Biochemist: The target is ribulose-phosphate 3-epimerase from Candidatus Gottesmanbacteria, and the design is a 73-residue minibinder.

Target sequence: MTDVTPAIFTDDPEILNQQIAFLAPYVPWIQLDLSDGTMVPTATVMDMEKLKAILSEHKDTSFEAHLMVDNPVKYFKLLADAGFKRIIAQVECSDPRQFLDEAQLDSMEVGLALDGASELDIIEPFLEMVDLVVIMTIEAGSPDAPFLPESLEKMRSLRHHYPDLSIAAEGNIDEVKGKLLGEAGVSRLVVAADTLLRDPAQIASILEALQGK

Starting binder: SEEEREEEYEEVKEKILEVLKKYYGLDENSDPDEVEEHVDIFFHIYEENGISIEEYLERYREVRIKLEEFYNR

Predicted structure:
Amino acid sequence: MTDVTPAIFTDDPEILNQQIAFLAPYVPWIQLDLSDGTMVPTATVMDMEKLKAILSEHKDTSFEAHLMVDNPVKYFKLLADAGFKRIIAQVECSDPRQFLDEAQLDSMEVGLALDGASELDIIEPFLEMVDLVVIMTIEAGSPDAPFLPESLEKMRSLRHHYPDLSIAAEGNIDEVKGKLLGEAGVSRLVVAADTLLRDPAQIASILEALQGK
Amino acid sequence: SEEEREEEYEEVKEKILEVLKKYYGLDENSDPDEVEEHVDIFFHIYEENGISIEEYLERYREVRIKLEEFYNR
């Protein structure tokens, strides 16, 4: 079965804390989508003291940051101090190698995400340096963008050439698409928190549907 | 409308079946219910994109060609 990680994309700390509280009982990991406006036009909650305070209220949950910024090295130590257990940068950032080198100096898990418009060739050289990859099925920072069908071929090709690689898919995922992504060899679905919270009483059944049941 | 959706489904189904046969190994010898389920999923994604079936398939072909060139160079 494919694992499901909810992703929260917001500039409002109250919404952030509230969504974490609803989701934390159901999942071991929650992703926070973080941006400072340098890579994508929308900025999110980026106040490290606020992030640290919020995460400290949910000690049984592991948090990952999907960092959609031009300079992810700037944030690595701050996010580690805030309590994140995994940081995922865009391979399209200014210096993905420097980001990975900095990550090797810490015990935190590291990943790279590939934007929906980008080709596999730019991320392939880094695959032995990361704990996971995220293949985006939309353009980064565009939560309402349509699912890019060609992303399925990227995932199938990665799984074919890298049988043990941790591959996540992110972007406009619903129960219908989750089945096809699992067949493509994806091990984890990163799903917008709003998809799970459309009916908070049904989070468990929505998770089961996403996992291909 | 549901009637318009059914007409569009029939128009694009043959092109989706070509993709399923070539890349998913789903053809006339496969379980018909499995084939129909995959057609439905691909049509769902096609509808979301709001582009012509030709443009939808061209994006798919372009990525396939680039991947083959990358891994076979």

Where is the site?

Structural biologist: It spans target helices and loops, mixing nonpolar residues such as Pro149 and Leu180 with acidic ones such as Glu124 and Glu153. Every residue we discuss numbered above 100 is the target's. The structures, and each mutation's effect on binding, are computed rather than measured.

Biochemist: For the first round, rate p.Val12Phe as positive, negative or null for affinity.

Structural biologist: Strongly positive, by prediction, so it becomes the running best. Neither side chain at this helix 1 position steadily touches the target. Elsewhere, binder Tyr24 gains a hydrogen bond to Glu153, and Arg59 trades packing against Glu150 for a salt bridge. The ring may adjust the binder's own packing, but no direct contact explains the gain.

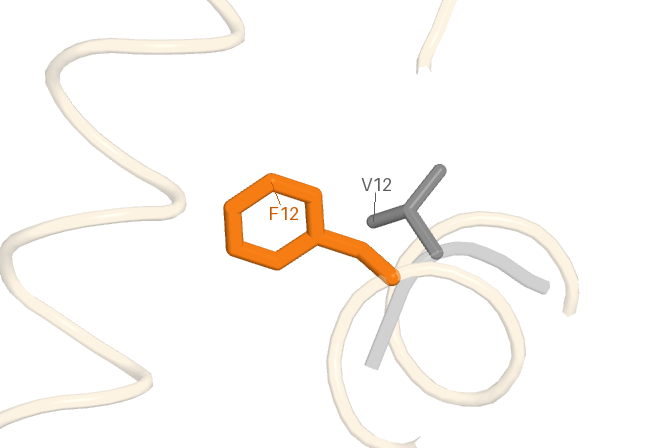
Close-up of p.Val12Phe, old side chain gray and new orange; target residues, otherwise blue, are too distant to appear. Throughout, dashed lines are the polar contacts of just the one model drawn; the discussion ignores those that don't recur across predictions.

Biochemist: Does p.Ile45Tyr give better affinity than the running best?

Structural biologist: No, far poorer predicted affinity. Ile45, on helix 2, rests against target Phe147, Pro149 and Lys177. Tyrosine may be too bulky there, although the variant cannot be placed reliably, so its contacts are unknown.

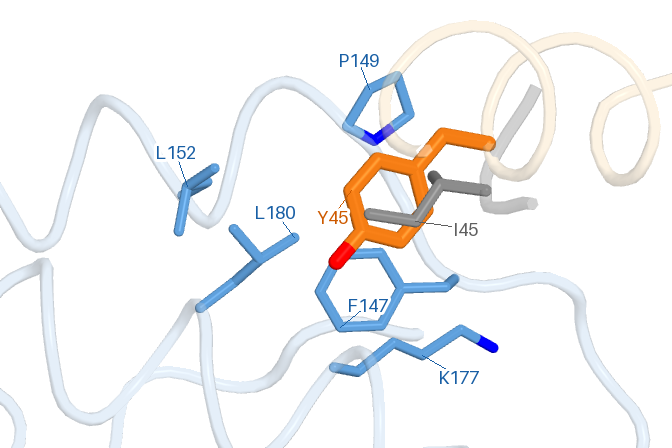
p.Ile45Tyr with target Phe147, Pro149 and Lys177.

Biochemist: Tell me plainly whether p.Ile41Leu helps or harms binding.

Structural biologist: It harms predicted binding severely. Both isomers reach from helix 2 to target Val176, Lys179 and Leu180, though binder His44 loses its packing with Lys177. Isoleucine's branching may fit better; the contacts hardly explain so large a drop.

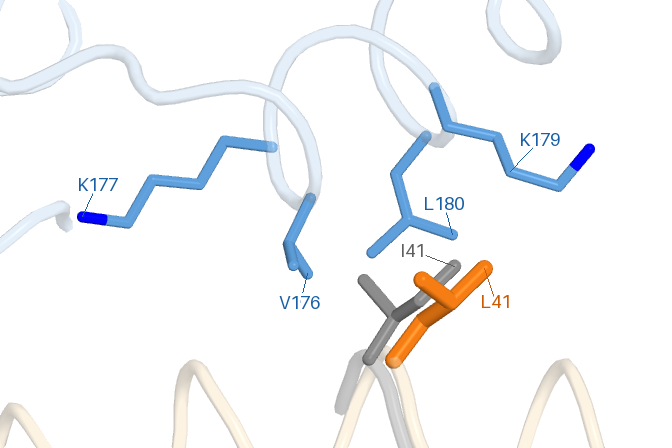
p.Ile41Leu with target Val176, Lys179 and Leu180.

Biochemist: How does p.Arg64Lys alter the interaction?

Structural biologist: The modelled interaction is diminished. Either helix 3 residue lies against target Glu153 and forms a salt bridge with it, so the contacts leave this unexplained. Positive charge alone seems insufficient.

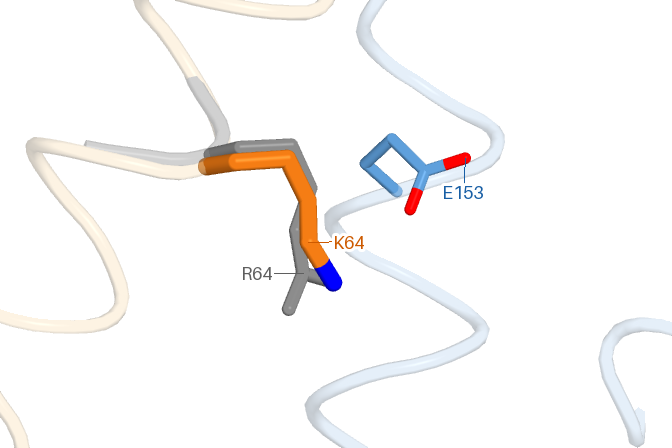
p.Arg64Lys beside target Glu153.

Biochemist: Does the binder bind better with p.Tyr60Met?

Structural biologist: Yes, it is predicted to, and Met60 joins the running best. On helix 3, tyrosine touched target Pro149 and Glu153 and hydrogen-bonded to the proline's backbone. Methionine keeps only the Pro149 packing, and binder Tyr24 loses its bond to Glu153. A flexible, nonpolar chain may suit the proline ring better.

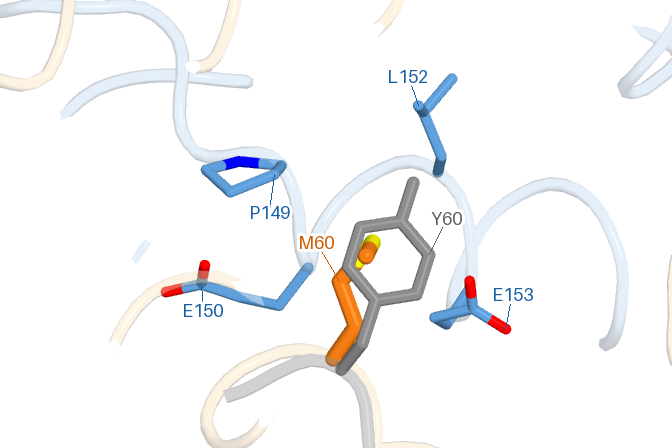
p.Tyr60Met with target Pro149 and Glu153.

Biochemist: Might p.Leu67Asp be expected to bind more poorly?

Structural biologist: Yes, much poorer binding is expected. Leu67, on helix 3, nestles against target Leu120, Glu153 and Ser157. Aspartate hydrogen-bonds to Ser157 and His161 but abandons Leu120 and Glu153. Those bonds probably cannot repay burying a charge near an acidic surface.

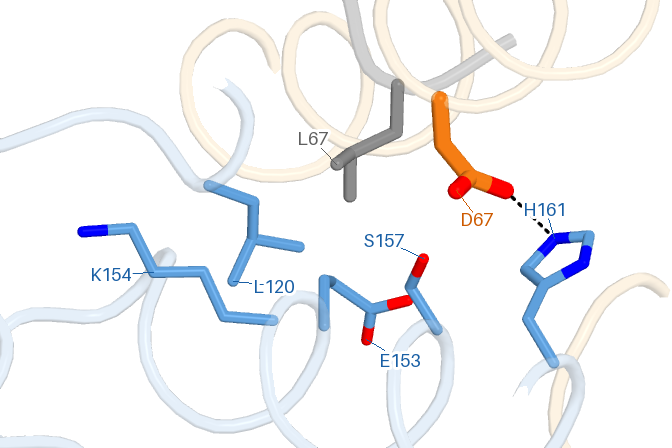
p.Leu67Asp with target Leu120, Ser157 and His161.

Biochemist: How would you rate p.Phe70Tyr for affinity?

Structural biologist: Null, by prediction, so the running best keeps Phe70. Both rings lie against target Asp121 and Glu124 from helix 3, and the added hydroxyl makes no steady bond to the target here.

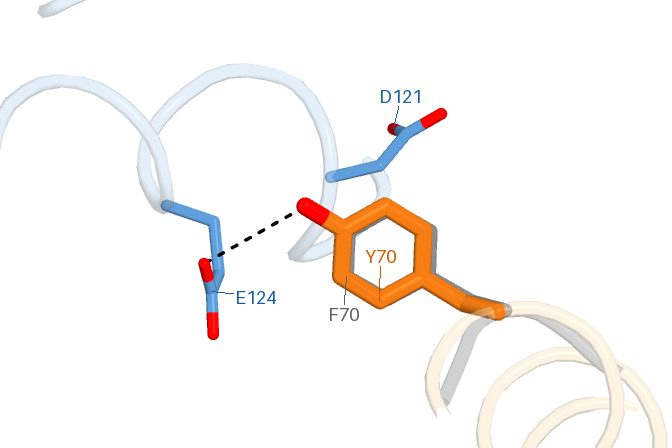
p.Phe70Tyr beside target Asp121 and Glu124.

Biochemist: Does p.Asn49Tyr improve on the running best's affinity?

Structural biologist: No, computed affinity is far poorer. Asn49, on helix 2, touches target Pro146 and hydrogen-bonds to the Phe147 backbone. Tyrosine spreads over Pro146, Leu148 and Pro149 without that bond. Binder Glu48 also loses its bond to Phe147, and Arg59 its salt bridge, suggesting the ring disturbs the fit along this loop.

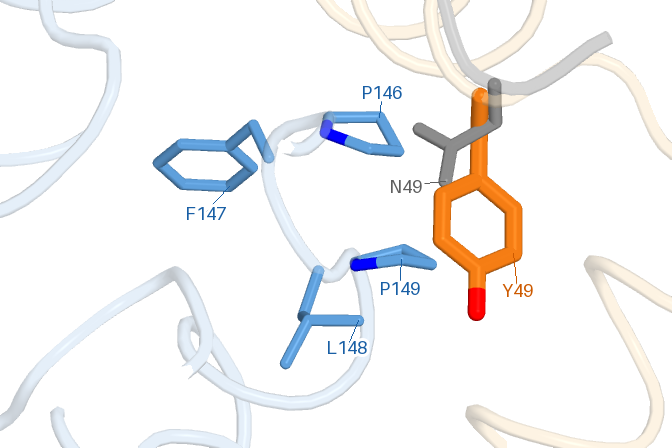
p.Asn49Tyr with target Pro146 through Pro149.

Biochemist: Does p.Phe42His help or harm?

Structural biologist: It harms modelled binding. Phe42, on helix 2, meets target Leu152 and Leu180, while histidine reaches only Leu180. A smaller, more polar ring presumably covers these leucines less well.

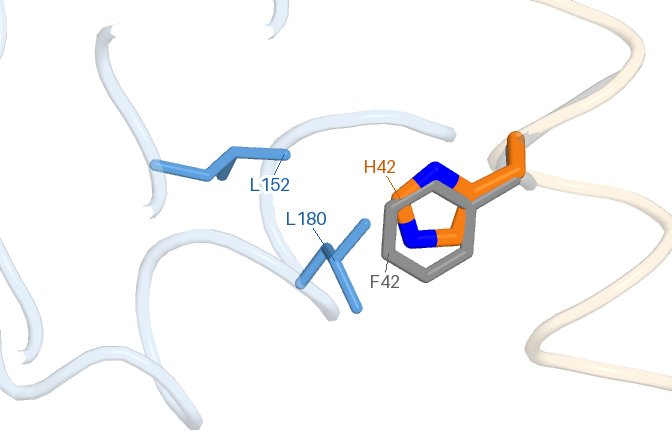
p.Phe42His beside target Leu152 and Leu180.

Biochemist: State how p.Tyr71Leu alters the interaction.

Structural biologist: It is greatly diminished in the prediction. Tyr71, late in helix 3, lies against target Glu124 and His161 and hydrogen-bonds to the glutamate. Leucine retains only His161, apparently lacking the reach to span both.

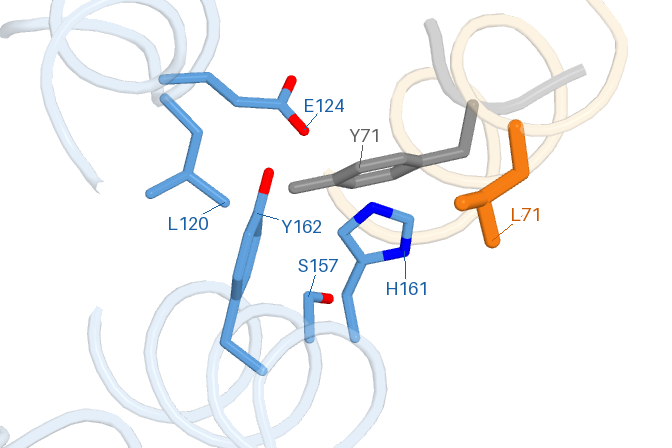
p.Tyr71Leu with target Glu124 and His161.

Biochemist: Is binding better with p.His44Glu + p.Ser52Pro + p.Val63Gln?

Structural biologist: No, it is predicted to be worse. His44, on helix 2, hydrogen-bonded to target Asp174 and packed against it, Val176 and Lys177; glutamate merely grazes Val176. Loop position 52 makes no lasting target contact either way. On helix 3, Gln63 keeps valine's contacts with Glu150 and Glu153, adding Lys154 and a hydrogen bond to Glu119. Placing an acid near Asp174 is a plausible cost, but no mutation is isolated.

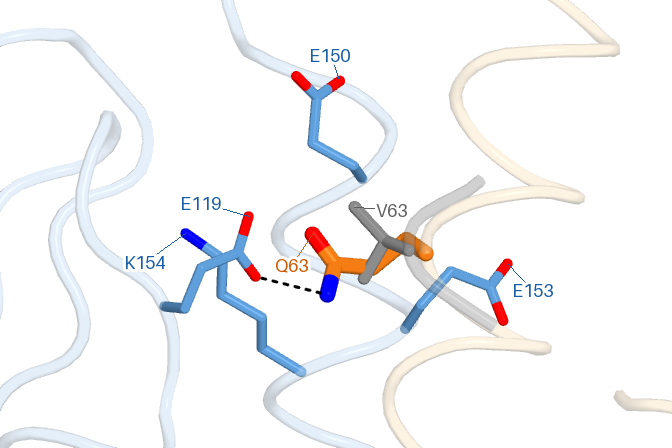
p.Val63Gln with target Glu119, Glu150, Glu153 and Lys154.

Biochemist: Might p.Met60His bind more poorly?

Structural biologist: Yes, poorer binding is expected. Histidine keeps target Pro149 and adds packing and a hydrogen bond with Glu153, while binder Phe42 loses Leu152 and Asn49 loses Pro146. As with tyrosine, a hydrogen-bonding ring seems less suitable here than methionine.

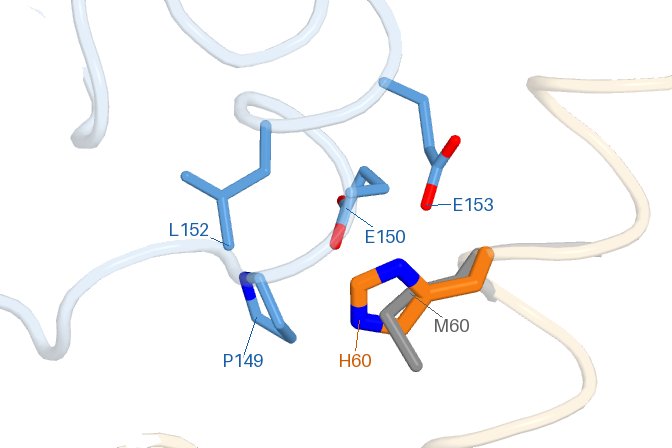
p.Met60His with target Pro149 and Glu153.

Biochemist: Rate p.Asn49Trp as positive, negative or null.

Structural biologist: Strongly negative for predicted affinity. Tryptophan preserves the bond to the target's Phe147 backbone and covers Pro146 through Pro149, but binder Ile45 loses Pro149. Since tyrosine also fared badly, bulk is a likelier problem than the bond alone.

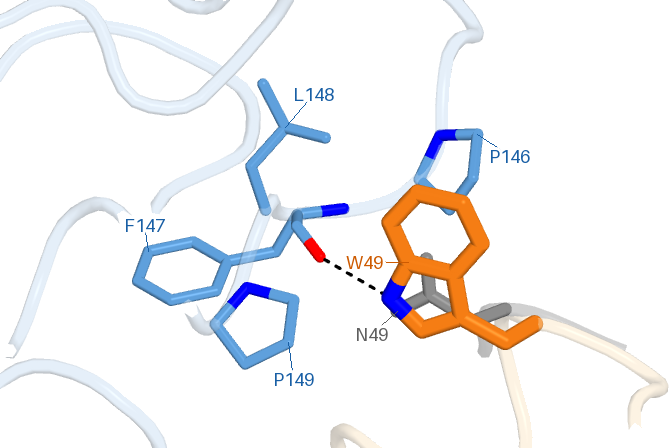
p.Asn49Trp with target Pro146 through Pro149.

Biochemist: Does p.Arg59His give better affinity than the running best?

Structural biologist: No, poorer computed affinity. This helix 3 position still touches target Glu150, but a hydrogen bond replaces the salt bridge. Shorter and mostly neutral, histidine probably complements the acid less well.

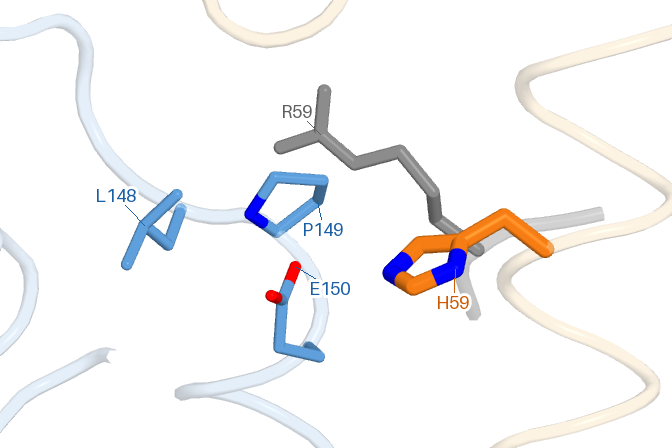
p.Arg59His beside target Pro149 and Glu150.

Biochemist: Plainly, does p.Leu67Phe help or harm?

Structural biologist: It harms predicted binding greatly. Phenylalanine keeps target Leu120 and Ser157 but exchanges Glu153 for Glu124 and His161. Over on helix 2, binder Ile41 loses Lys179 and His44 loses Asp174, so the larger ring may shift how the binder sits.

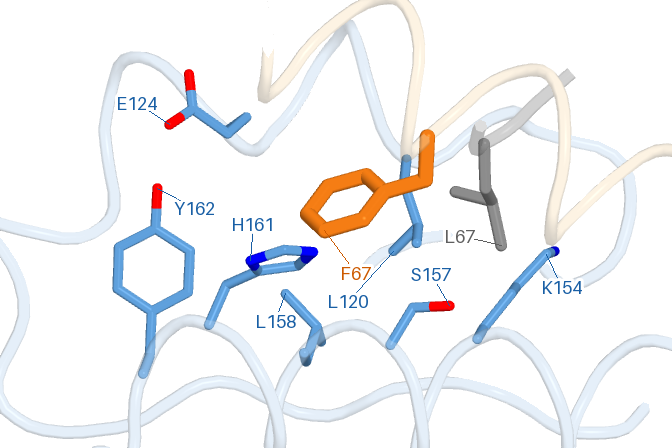
p.Leu67Phe with target Leu120, Glu124, Ser157 and His161.

Biochemist: How does p.Arg64Glu + p.Phe70Tyr + p.Tyr71Ile alter the interaction?

Structural biologist: The modelled interaction is sharply diminished. Glu64 puts a negative charge beside target Glu153, where arginine formed a salt bridge. Tyr70 retains Asp121 and Glu124, while Ile71 keeps His161 but loses Glu124. Tyr70 alone was neutral, so suspicion falls on the other two, whose effects cannot be separated.

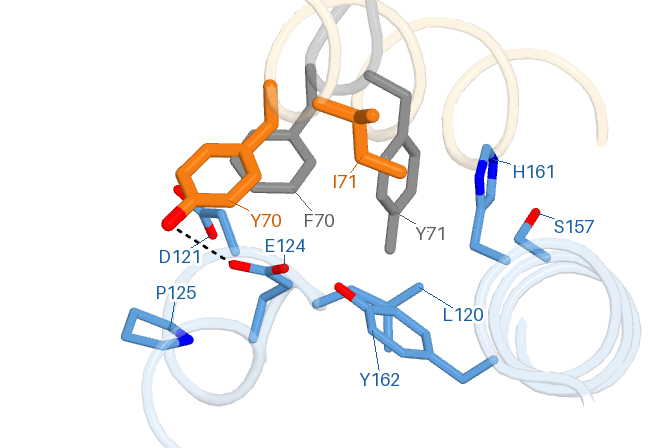
p.Phe70Tyr + p.Tyr71Ile with target Asp121, Glu124 and His161.

Biochemist: Does the binder bind better with p.Tyr24Leu?

Structural biologist: No, worse, by prediction. Tyr24, on helix 1, leans on target Arg156, whereas leucine only brushes Glu183. Aromatic rings pair well with arginine, and binder Tyr23's new contacts with Glu153 and Arg156 apparently fail to compensate.

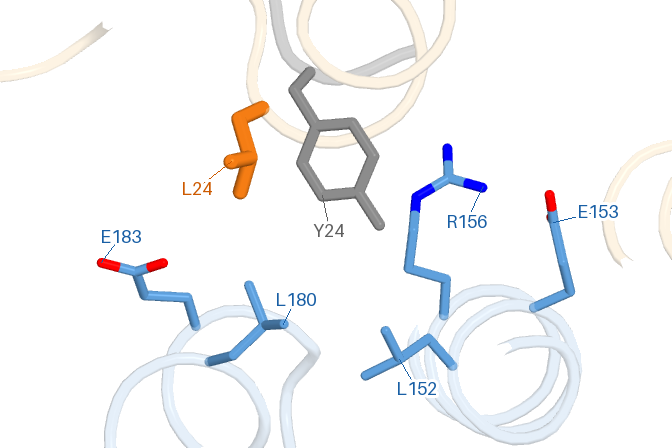
p.Tyr24Leu with target Arg156 and Glu183.

Biochemist: Might p.Val63Gln + p.Phe70Tyr + p.Tyr71Phe bind more poorly?

Structural biologist: No; it is expected to bind better and becomes the running best. Gln63 again adds target Lys154 and a hydrogen bond to Glu119. Phe71 keeps a ring against Glu124 and His161 but gives up the hydrogen bond to Glu124, which Tyr70 now supplies while retaining its packing. The rings may be sharing the work differently, but the gain belongs to the combination.

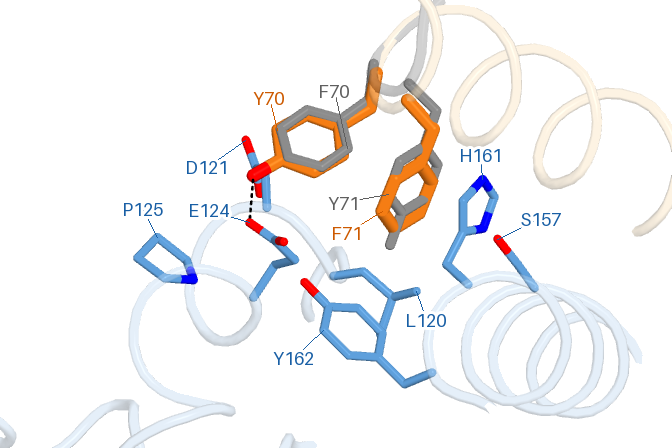
p.Phe70Tyr + p.Tyr71Phe with target Asp121, Glu124 and His161.

Biochemist: Which design is best overall?

Structural biologist: That one, carrying p.Val12Phe + p.Tyr60Met + p.Val63Gln + p.Phe70Tyr + p.Tyr71Phe. Its predicted binding is far better than the starting design's, and its interface is modelled with confidence.

Final binder: SEEEREEEYEEFKEKILEVLKKYYGLDENSDPDEVEEHVDIFFHIYEENGISIEEYLERMREQRIKLEEYFNR

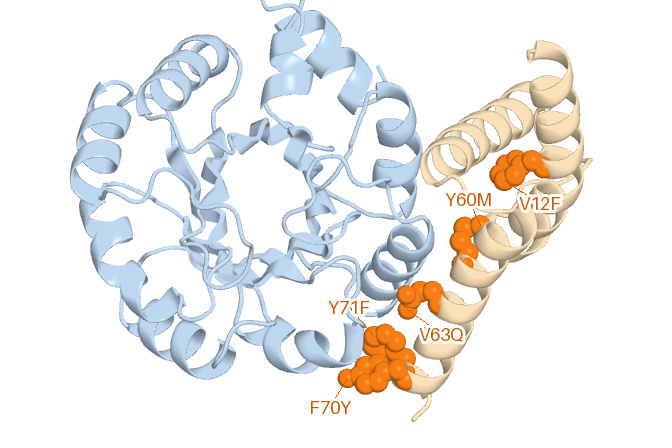
The final complex, target pale blue and binder pale orange, with side chains that differ from the start as orange spheres.

Biochemist: What does this target want from a binder?

Structural biologist: The predictions favor closely fitted nonpolar side chains: binder Ile41 and Phe42 around target Leu180, Ile45 and Met60 against Pro149, and Leu67 against Leu120. They favor arginines at 59 and 64 facing Glu150 and Glu153, compact Asn49 beside the Phe147 backbone, and aromatic rings at 24, against Arg156, and 71, spanning Glu124 and His161. Phe12 is favored without steady target contact. Support for His44, Gln63 and the Tyr70–Phe71 pair comes only from combined mutations.

They disfavor large rings at 45, 49 and 67, aspartate at 67, leucine at 24, 41 or 71, histidine at 42, 59 or 60, and even lysine at 64. Preserving shape and charge pairing appears to count for more than simply adding contacts or hydrogen bonds.